Mutations in a minibinder against L-2-amino-thiazoline-4-carboxylic acid hydrolase

The target is L-2-amino-thiazoline-4-carboxylic acid hydrolase from Paratractidigestivibacter sp., or possibly one domain of it. The site is mostly helical, with aromatic and aliphatic side chains interspersed with lysines, and the binder is a helical protein of 78 residues. Every structure here is predicted, and every verdict on binding is computed from the modelled interface rather than measured.

Target sequence: MDKLAKIFDNGKKINVIKDVAVQTIGAEETQRAWAQARGILAELLAKYPQLTPKEEEHADLIFSHIAVYRALMAAHPDVAMKIMEQGEAVTAKQTGATFQKVVRLPLGKTLFFKAFAAGCKSGFGPEAGFANTVHAATASEYRMDMTACPYATYCTAEGCPELTHIFCDNDLYAYAHLDGIRFAREETLGTGGTKCDFWLKRD

Starting binder: GVDIAAIDRRAETGLGAFLELLDLAAKGEPTEEEIAQLFALIQSKDEIFLVLFFFGVGDIYEEAVMDREHDEFFDRHQ

Folding the sequences together gives this model.
């Protein structure tokens, strides 16, 4: 169980969601749901073997969220999505706060755009299960259309396409409020779009 | 300018190389080309590090490694 201990028991995002669950449905119901979710995660990991390391990093996150959502839906369908949304927003806002510190440094915006482009190329490309087209990648602009992503693919395959948007919403929390940087995304795969159209531009 | 080879020798990890880059950026020293070279160096030491740090996947937010050093670094340069 080293993998489940690492990605679920000690998973930062999952533990933040757990705190929201405790506040919403209480400790006893949360413990019951988490025990069930841990089993569901084990099944999901077994169902999708043969992932590359880059694919696995995304899948570990996706499957952990699907497992928790399924367990919450089974016993608490009226608040399951609220718990997932509120918990994910907590860590996404922390990410945004970190990025804000970076973009405030001298040369920080140049650093941010270079890191963004490098990260997208290495971790959100075909080797990680994504299909995208980069239209601009400079020190002051990044524009990309993503037509397939494992977050949407796995949520749909596992019968919970409605969960996809919590991952898409992370981008809003992370990028929409950075000093001197404009972020726009007019459609996402998680909201019924045919693509995720990412645009970041330095003022 | 920036001595990329010296940074390569000093930094054992992708995080270490990234902190060097942040320090240089805070001083306004690296050119855009030097920044690109330092990102390539960071990725050579930890291929996934920039992805995990900048896009919130995985457990890159480990409090013991990132939070204390990260906050002290930004406090010095903010």
């Amino acid at each position: 169980m080293d993998k489940l201990a690492k990605i679920f028991d000690n998973g930062k995002k999952i533990n933040v969601i757990k705190d929201v669950a405790v506040q919403t449905i209480g400790a006893e119901e949360t413990q019951r749901a988490w025990a069930q979710a841990r089993g569901i995660l084990a099944e999901l990991l077994a169902k999708y073997p043969q992932l590359t390391p880059k694919e696995e990093e995304h899948a570990d996150l996706i499957f952990s969220h699907i497992a928790v959502y399924r367990a919450l839906m089974a016993a608490h369908p009226d608040v399951a999505m609220k718990i997932m949304e509120q918990g994910e927003a907590v860590t996404a806002k922390q990410t945004g706060a970190t990025f804000q510190k970076v973009v405030r440094l001298p040369l920080g915006k140049t650093l941010f755009f270079k890191a963004f482009a490098a990260g997208c190329k290495s971790g959100f490309g075909p080797e990680a299960g994504f299909a995208n087209t980069v239209h601009a990648a400079t020190a002051s602009e990044y524009r990309m259309d993503m037509t397939a992503c494992p977050y949407a693919t796995y949520c749909t395959a596992e019968g919970c396409p409605e969960l996809t948007h919590i991952f898409c919403d992370n981008d809003l929390y992370a990028y929409a409020h950075l000093d001197g940087i404009r972020f726009a995304r007019e459609e996402t795969l998680g909201t019924g779009g045919t693509k995720c159209d990412f645009w970041l531009k330095r003022d | 300018g920036v001595d990329i080879a010296a940074i390569d020798r000093r930094a054992e990890t992708g995080l270490g190389a990234f902190l060097e880059l942040l320090d240089l950026a805070a001083k306004g020293e690296p050119t855009e080309e030097e920044i690109a070279q330092l990102f390539a160096l960071i990725q050579s030491k930890d291929e996934i590090f920039l992805v995990l740090f900048f896009f919130g996947v995985g457990d890159i937010y480990e409090e013991a490694v990132m939070d204390r050093e990260h906050d002290e670094f930004f406090d010095r340069h903010q």

At the start, binder helix 4 lays Val51, Phe54 and Phe55 against a target surface that includes Phe99, Phe112, Phe116 and Phe124. Binder helices 2 and 3 and their connecting loop cover target Leu107, Leu111, Lys114 and Ala115, while helix 5 reaches target Lys101 and Val102. Each variant is made from the incumbent, the best design so far.

The first variant carries Ala36→Asp in binder helix 3, and the modelled interface improves greatly. The alanine has no steady partner, whereas the aspartate lies against target Lys114 and forms a salt bridge with it. Binder Glu32 also comes against that lysine, although a backbone hydrogen bond between binder Phe54 and target Tyr175 is lost. Pairing the lysine's positive charge is the likely benefit. Asp36 is carried forward.

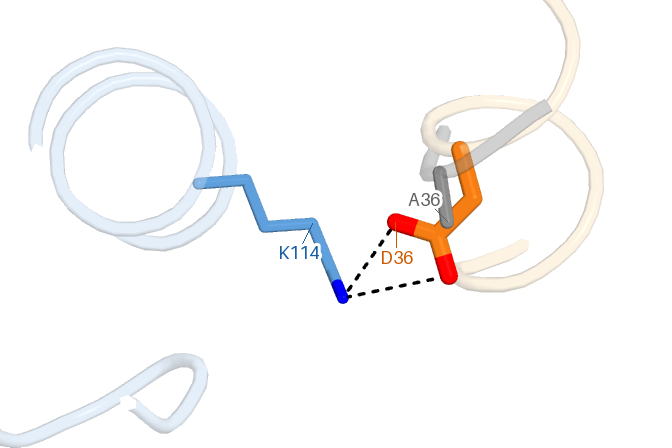
Ala36→Asp beside target Lys114, with the old side chain in gray, the new one in orange and target residues in blue. The close-ups each come from a single predicted structure, whose polar contacts are dashed; the description keeps to bonds found in a majority of the models.

Gly28→Trp, in the loop after binder helix 2, scores far below the incumbent. The glycine only grazes target Pro106 and Leu107, and the tryptophan variant cannot be placed reliably, so there are no new contacts to read. The loop may need glycine's backbone freedom, or may lack room for an indole ring.

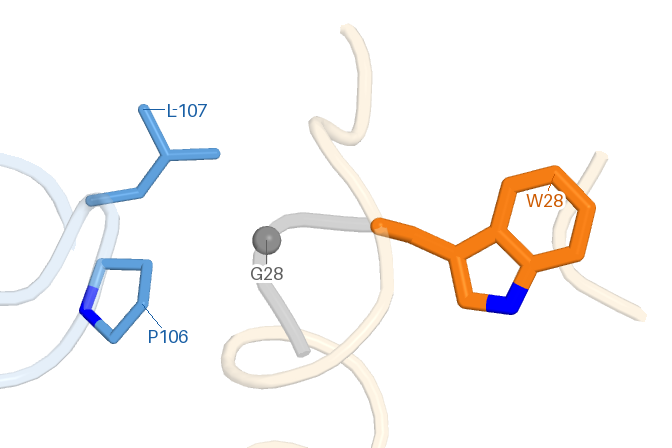
Gly28→Trp with target Pro106 and Leu107.

With Phe39→Ile in binder helix 3 comes a large predicted gain. Isoleucine keeps the contacts with target Lys114 and Ala115 but gives up Leu111. Elsewhere, binder Leu22 reaches target Val102, binder Ala25 meets target Leu107, and binder Gln43 hydrogen-bonds to the backbone of target Ala118. A smaller hydrophobic side chain plausibly lets both helices settle more closely. This variant becomes the incumbent, with Asp36 and Ile39.

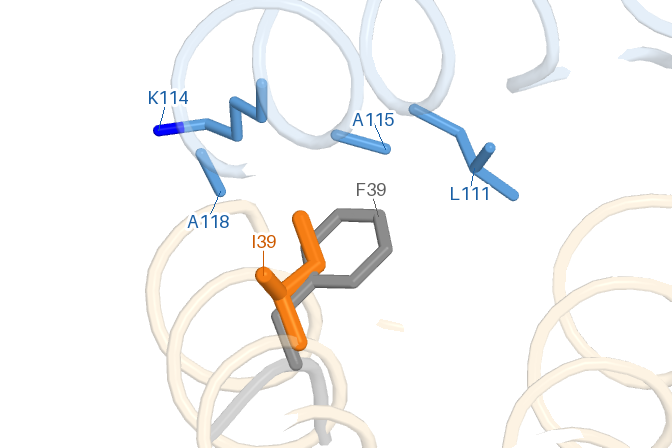
Phe39→Ile among target Leu111, Lys114, Ala115 and Ala118.

In binder helix 2, Ala25→Gln makes the modelled interface deteriorate sharply. The alanine rests on target Leu107, and their backbones share a hydrogen bond. Glutamine instead touches target Leu105 and Leu111 and hydrogen-bonds to the backbone of Pro106 and Leu107. Binder Ile35 and Ile39 gain contacts, but binder Leu22, Pro30 and Glu32 lose their packing against target Leu111, Leu107 and Lys114, respectively. The longer side chain seems to make its own contacts at the expense of the surrounding fit.

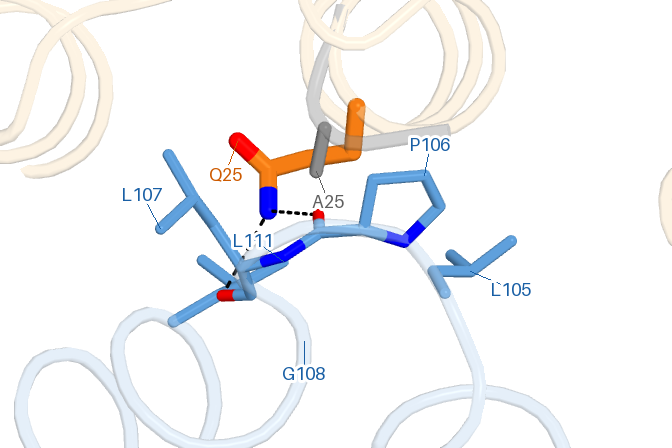
Ala25→Gln with target Leu105, Pro106, Leu107 and Leu111.

Glu29→Pro, in the loop between binder helices 2 and 3, brings a large predicted loss. Proline sits against target Leu107, which the glutamate hardly reaches, but binder Ala25 loses both its packing and its backbone hydrogen bond with that leucine. Proline's restricted backbone may distort the loop, though the contacts alone do not establish the cause.

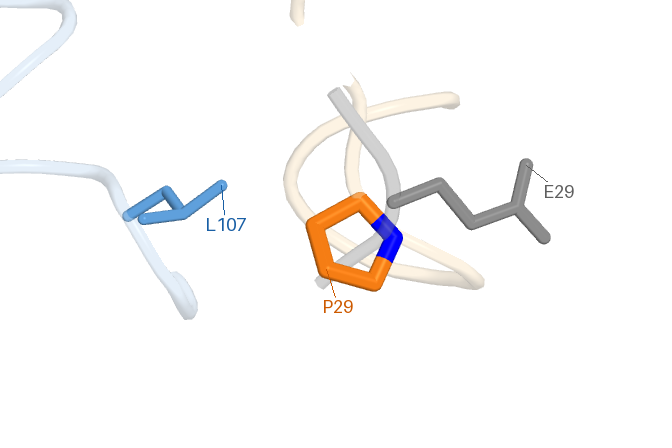
Glu29→Pro beside target Leu107.

Phe74→Leu in binder helix 5 scores about level with the incumbent. The ring spans target Lys101, Val102 and Leu105, while leucine retains only Lys101, and binder Val51 picks up target Gly119. The ring's wider reach appears dispensable, but with no advantage from the mutation, Phe74 stays.

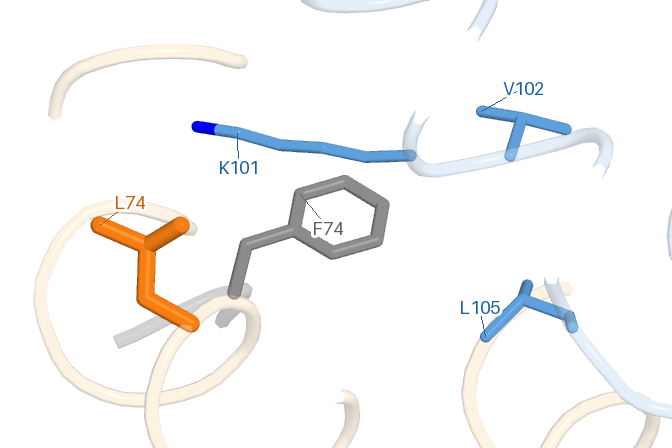
Phe74→Leu with target Lys101, Val102 and Leu105.

Back in the binder loop, Pro30→Val leaves the prediction essentially unchanged. Valine only brushes target Leu107, where proline packs, and binder Val51 gains target Gly119. Binder Ala25 again loses its hydrogen bond and packing with target Leu107, this time without evident cost, so that loss alone is unlikely to explain the Glu29→Pro result.

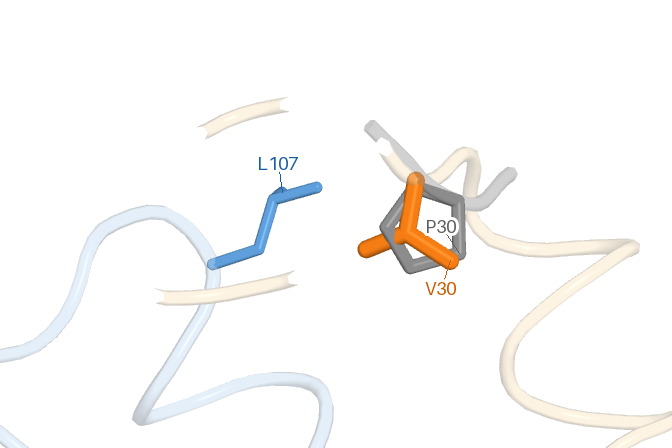
Pro30→Val next to target Leu107.

Ile60→Pro, at the start of binder helix 5, scores above the incumbent. Proline keeps the isoleucine's contacts with target Lys6, Asn10 and Gly11 and drops Lys12. No added contact explains the improvement. Proline often suits the first turn of a helix, where its missing amide hydrogen is not needed, and it may steady the backbone here. Pro60 joins Asp36 and Ile39 in the incumbent.

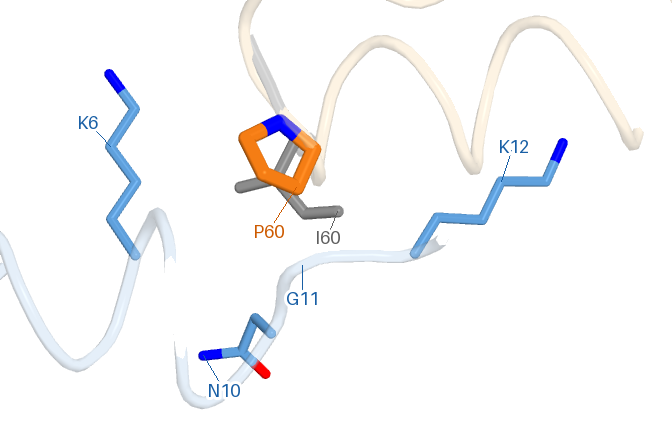
Ile60→Pro with target Lys6, Asn10, Gly11 and Lys12.

The mutation Asp8→Glu in binder helix 1 makes no appreciable difference. Neither residue has a steady contact with the target, and the charge is conserved, so the interface has little to respond to.

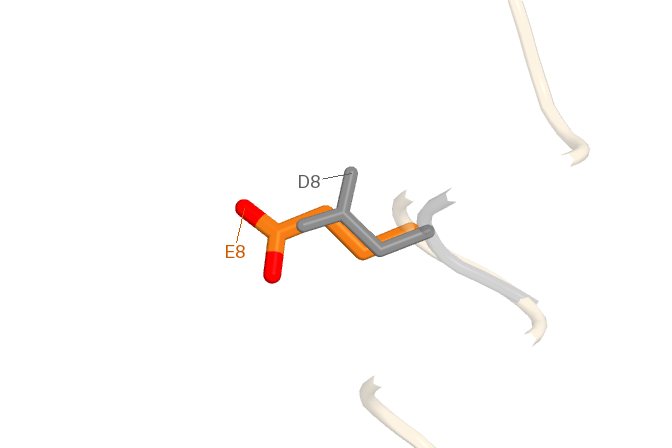
Asp8→Glu, with no target residue near enough to draw.

For Gln43→Ser in binder helix 3, the modelled interface holds steady. Serine gives up the glutamine's hydrogen bonds to target Ser122 and the backbone of Ala118. Binder Val51 now touches target Ser122, and binder Pro60 leaves target Asn10. The lost bonds may be worth little overall, as is common where water can take their place.

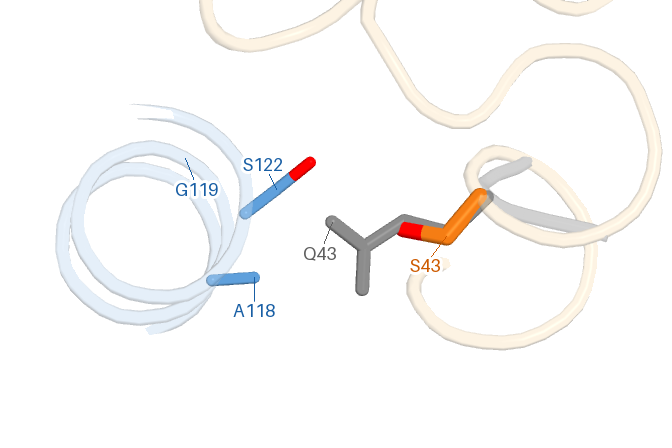
Gln43→Ser with target Ala118, Gly119 and Ser122.

Ala25→Lys in binder helix 2 scores far below the incumbent. Lysine lies against target Leu107 and Leu111 and hydrogen-bonds to the backbone of Pro106 and Leu107, replacing the alanine's bond between backbones. Binder Ile35 gains target Leu111, but, as with glutamine, binder Leu22 comes off target Leu111 and binder Pro30 off target Leu107. The same disturbance from a neutral and a charged side chain suggests that length is the trouble.

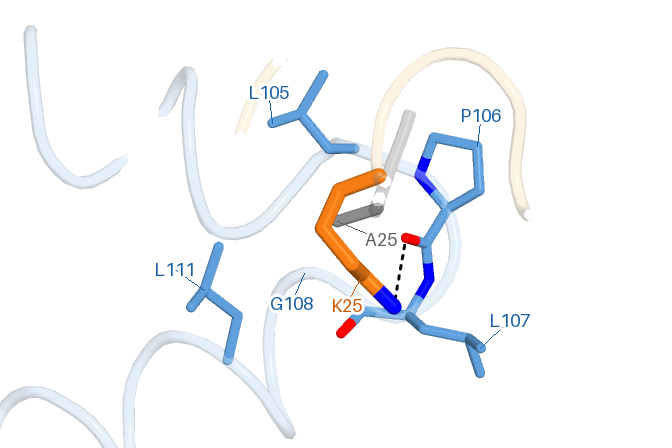
Ala25→Lys among target Leu105, Pro106, Leu107 and Leu111.

Shortening an acid in binder helix 3, Glu32→Asp, gives neither a predicted gain nor a loss. Glutamate touches target Thr110 and Lys114 and forms a salt bridge with the lysine, whereas aspartate keeps only the packing against Lys114. Binder Asp36 still pairs with that charge, which may make the bridge from position 32 redundant.

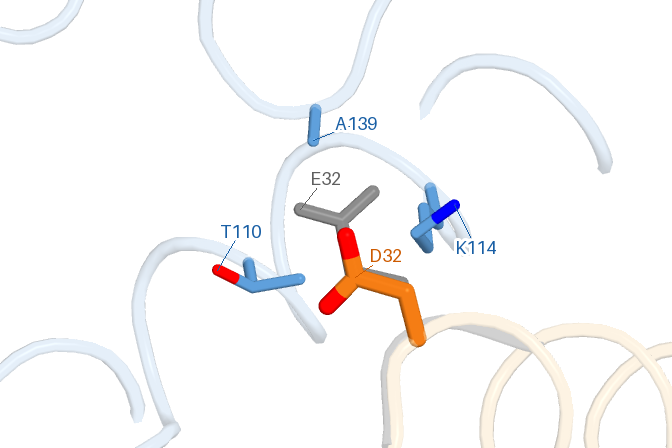
Glu32→Asp with target Thr110, Lys114 and Ala139.

With Phe55→Val in binder helix 4, the modelled interface deteriorates badly. The phenylalanine reaches target Phe116, Cys120 and Phe124, and valine reaches only Phe124. Binder Val57 shifts from target Glu57 and His58 to Leu61, binder Glu47 loses its backbone hydrogen bond with target Ser122, and binder Leu50 gains target Gly119. Valine is probably too short to fill this aromatic patch, and the rearrangement does not compensate.

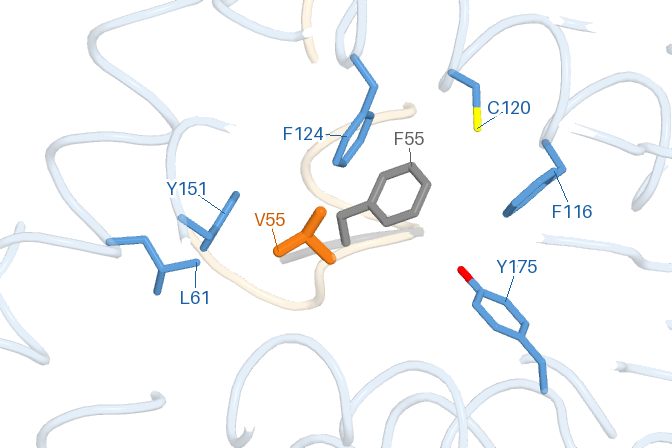
Phe55→Val among target Leu61, Phe116, Cys120, Phe124, Tyr151 and Tyr175.

Ala26→Leu in binder helix 2 scores much like the incumbent. Alanine skims target Leu105 and Pro106, and leucine makes a fuller contact with Leu105. In exchange, binder Leu22 loses target Leu111, and binder Ala25 loses its hold on target Leu107. The changes may offset one another, or each may matter little.

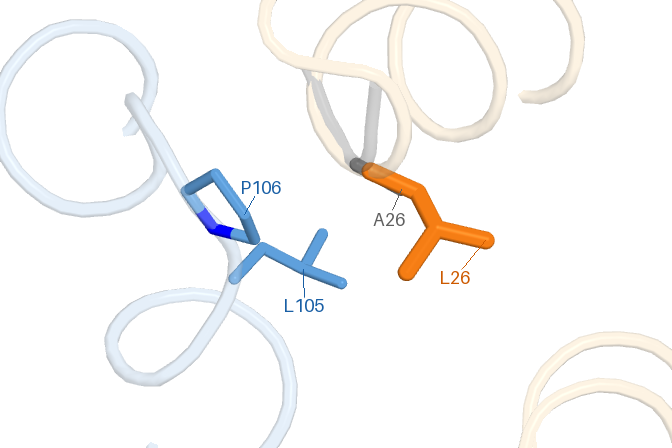
Ala26→Leu beside target Leu105 and Pro106.

Phe53→Ile in binder helix 4 gives a predicted loss. The ring lies on target Thr98 and Phe99, while isoleucine makes only glancing contact with Thr95 and Phe99. Other contacts shift both ways: binder Phe54 recovers its backbone hydrogen bond with target Tyr175, for example, while binder Leu22 leaves target Leu111. Hydrophobicity alone seems insufficient here without the ring's reach and flat face.

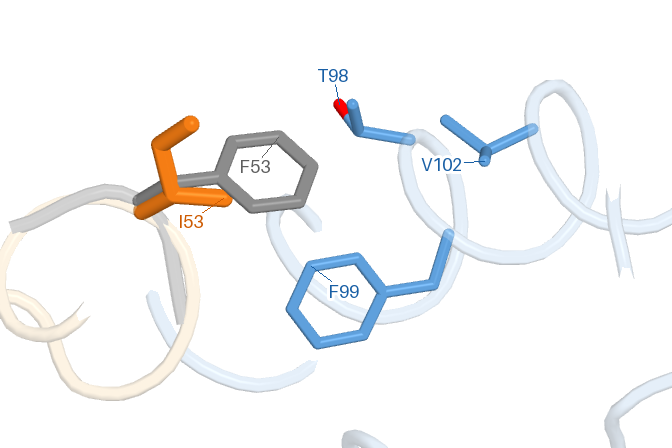
Phe53→Ile with target Thr98, Phe99 and Val102.

In the loop before binder helix 5, Asp59→Gly scores below the incumbent. Aspartate packs against target Lys6 and forms a salt bridge with it, whereas glycine scarcely meets target Lys6 or Glu57. Binder Pro60 also loses target Asn10, and binder Glu47 its hydrogen bond with target Ser122. The missing charge pair is a likely cause, perhaps along with a looser loop.

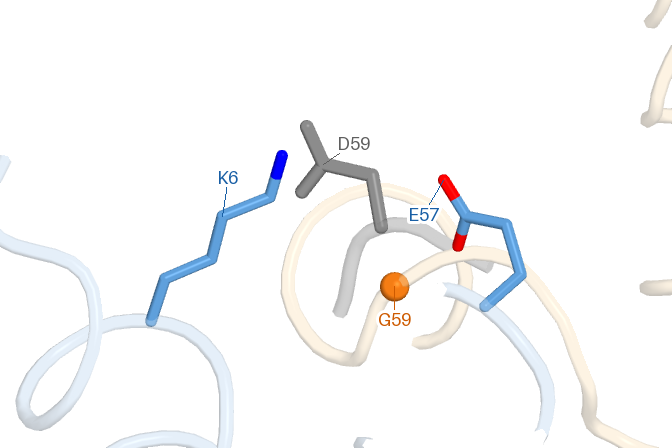
Asp59→Gly with target Lys6 and Glu57.

Ala25→Gly in binder helix 2 leaves the modelled interface about as good as before. Glycine loses the packing against target Leu107 but keeps the hydrogen bond between the backbones. Set beside glutamine and lysine, this suggests that the position needs to be small and that the methyl group itself adds little.

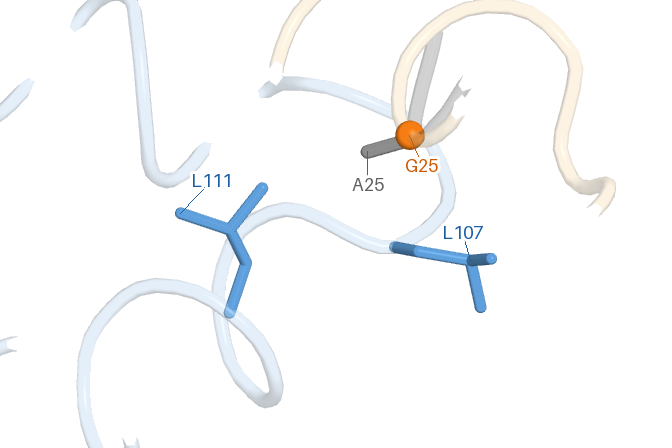
Ala25→Gly beside target Leu107 and Leu111.

Leu50→Phe in binder helix 4 comes out on a par with the incumbent. Either side chain rests on target Ala115. Binder Phe54 regains its backbone hydrogen bond with target Tyr175, while binder Leu22 loses target Leu111 and binder Gln43 its bond to target Ser122. The ring appears to be accommodated without finding a new partner, and Leu50 stays.

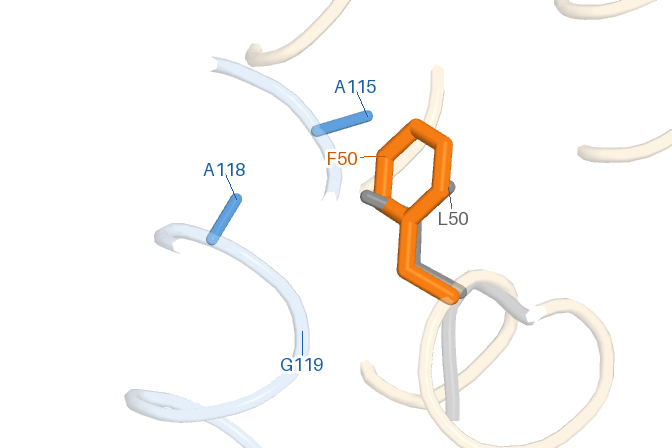
Leu50→Phe with target Ala115, Ala118 and Gly119.

The best design overall is Ala36→Asp/Phe39→Ile/Ile60→Pro. It scores far above the start, and its interface is predicted with confidence.

Final binder: GVDIAAIDRRAETGLGAFLELLDLAAKGEPTEEEIDQLIALIQSKDEIFLVLFFFGVGDPYEEAVMDREHDEFFDRHQ

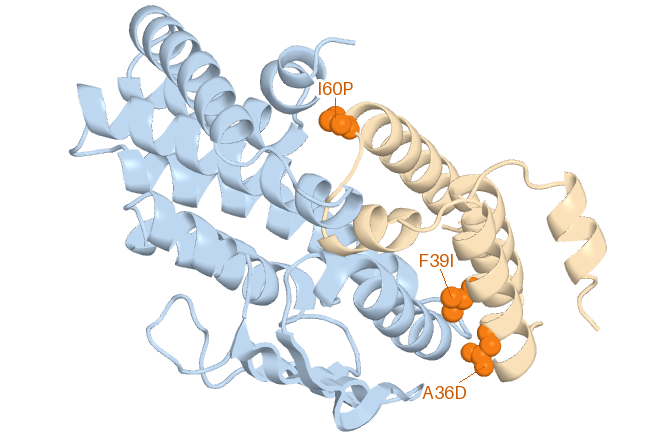
The whole final complex, with the target in pale blue, the binder in pale orange and side chains that differ from the start as orange spheres.

The predictions favor an aromatic centre on binder helix 4, with Phe53 against target Thr98 and Phe99, and Phe55 against target Phe116, Cys120 and Phe124. Binder Phe54 lies among the target's phenylalanines too, although no variant tests it. Around that centre they favor acids facing lysines, notably binder Asp36 at target Lys114 and binder Asp59 at target Lys6. They also prefer isoleucine to phenylalanine at binder position 39, proline at 60, and alanine or glycine at 25, where the binder backbone approaches target Leu107. Binder positions 8, 26, 30, 32, 43, 50 and 74 each tolerate the one substitution tried.

The binder changes that the predictions disfavor are long side chains at 25, tryptophan at 28, proline at 29, smaller branched residues in place of the rings at 53 and 55, and glycine at 59. Near the target loop from Leu105 to Leu107 especially, a new contact brings no predicted gain by itself, and the models favor side chains that leave the neighbouring fit undisturbed.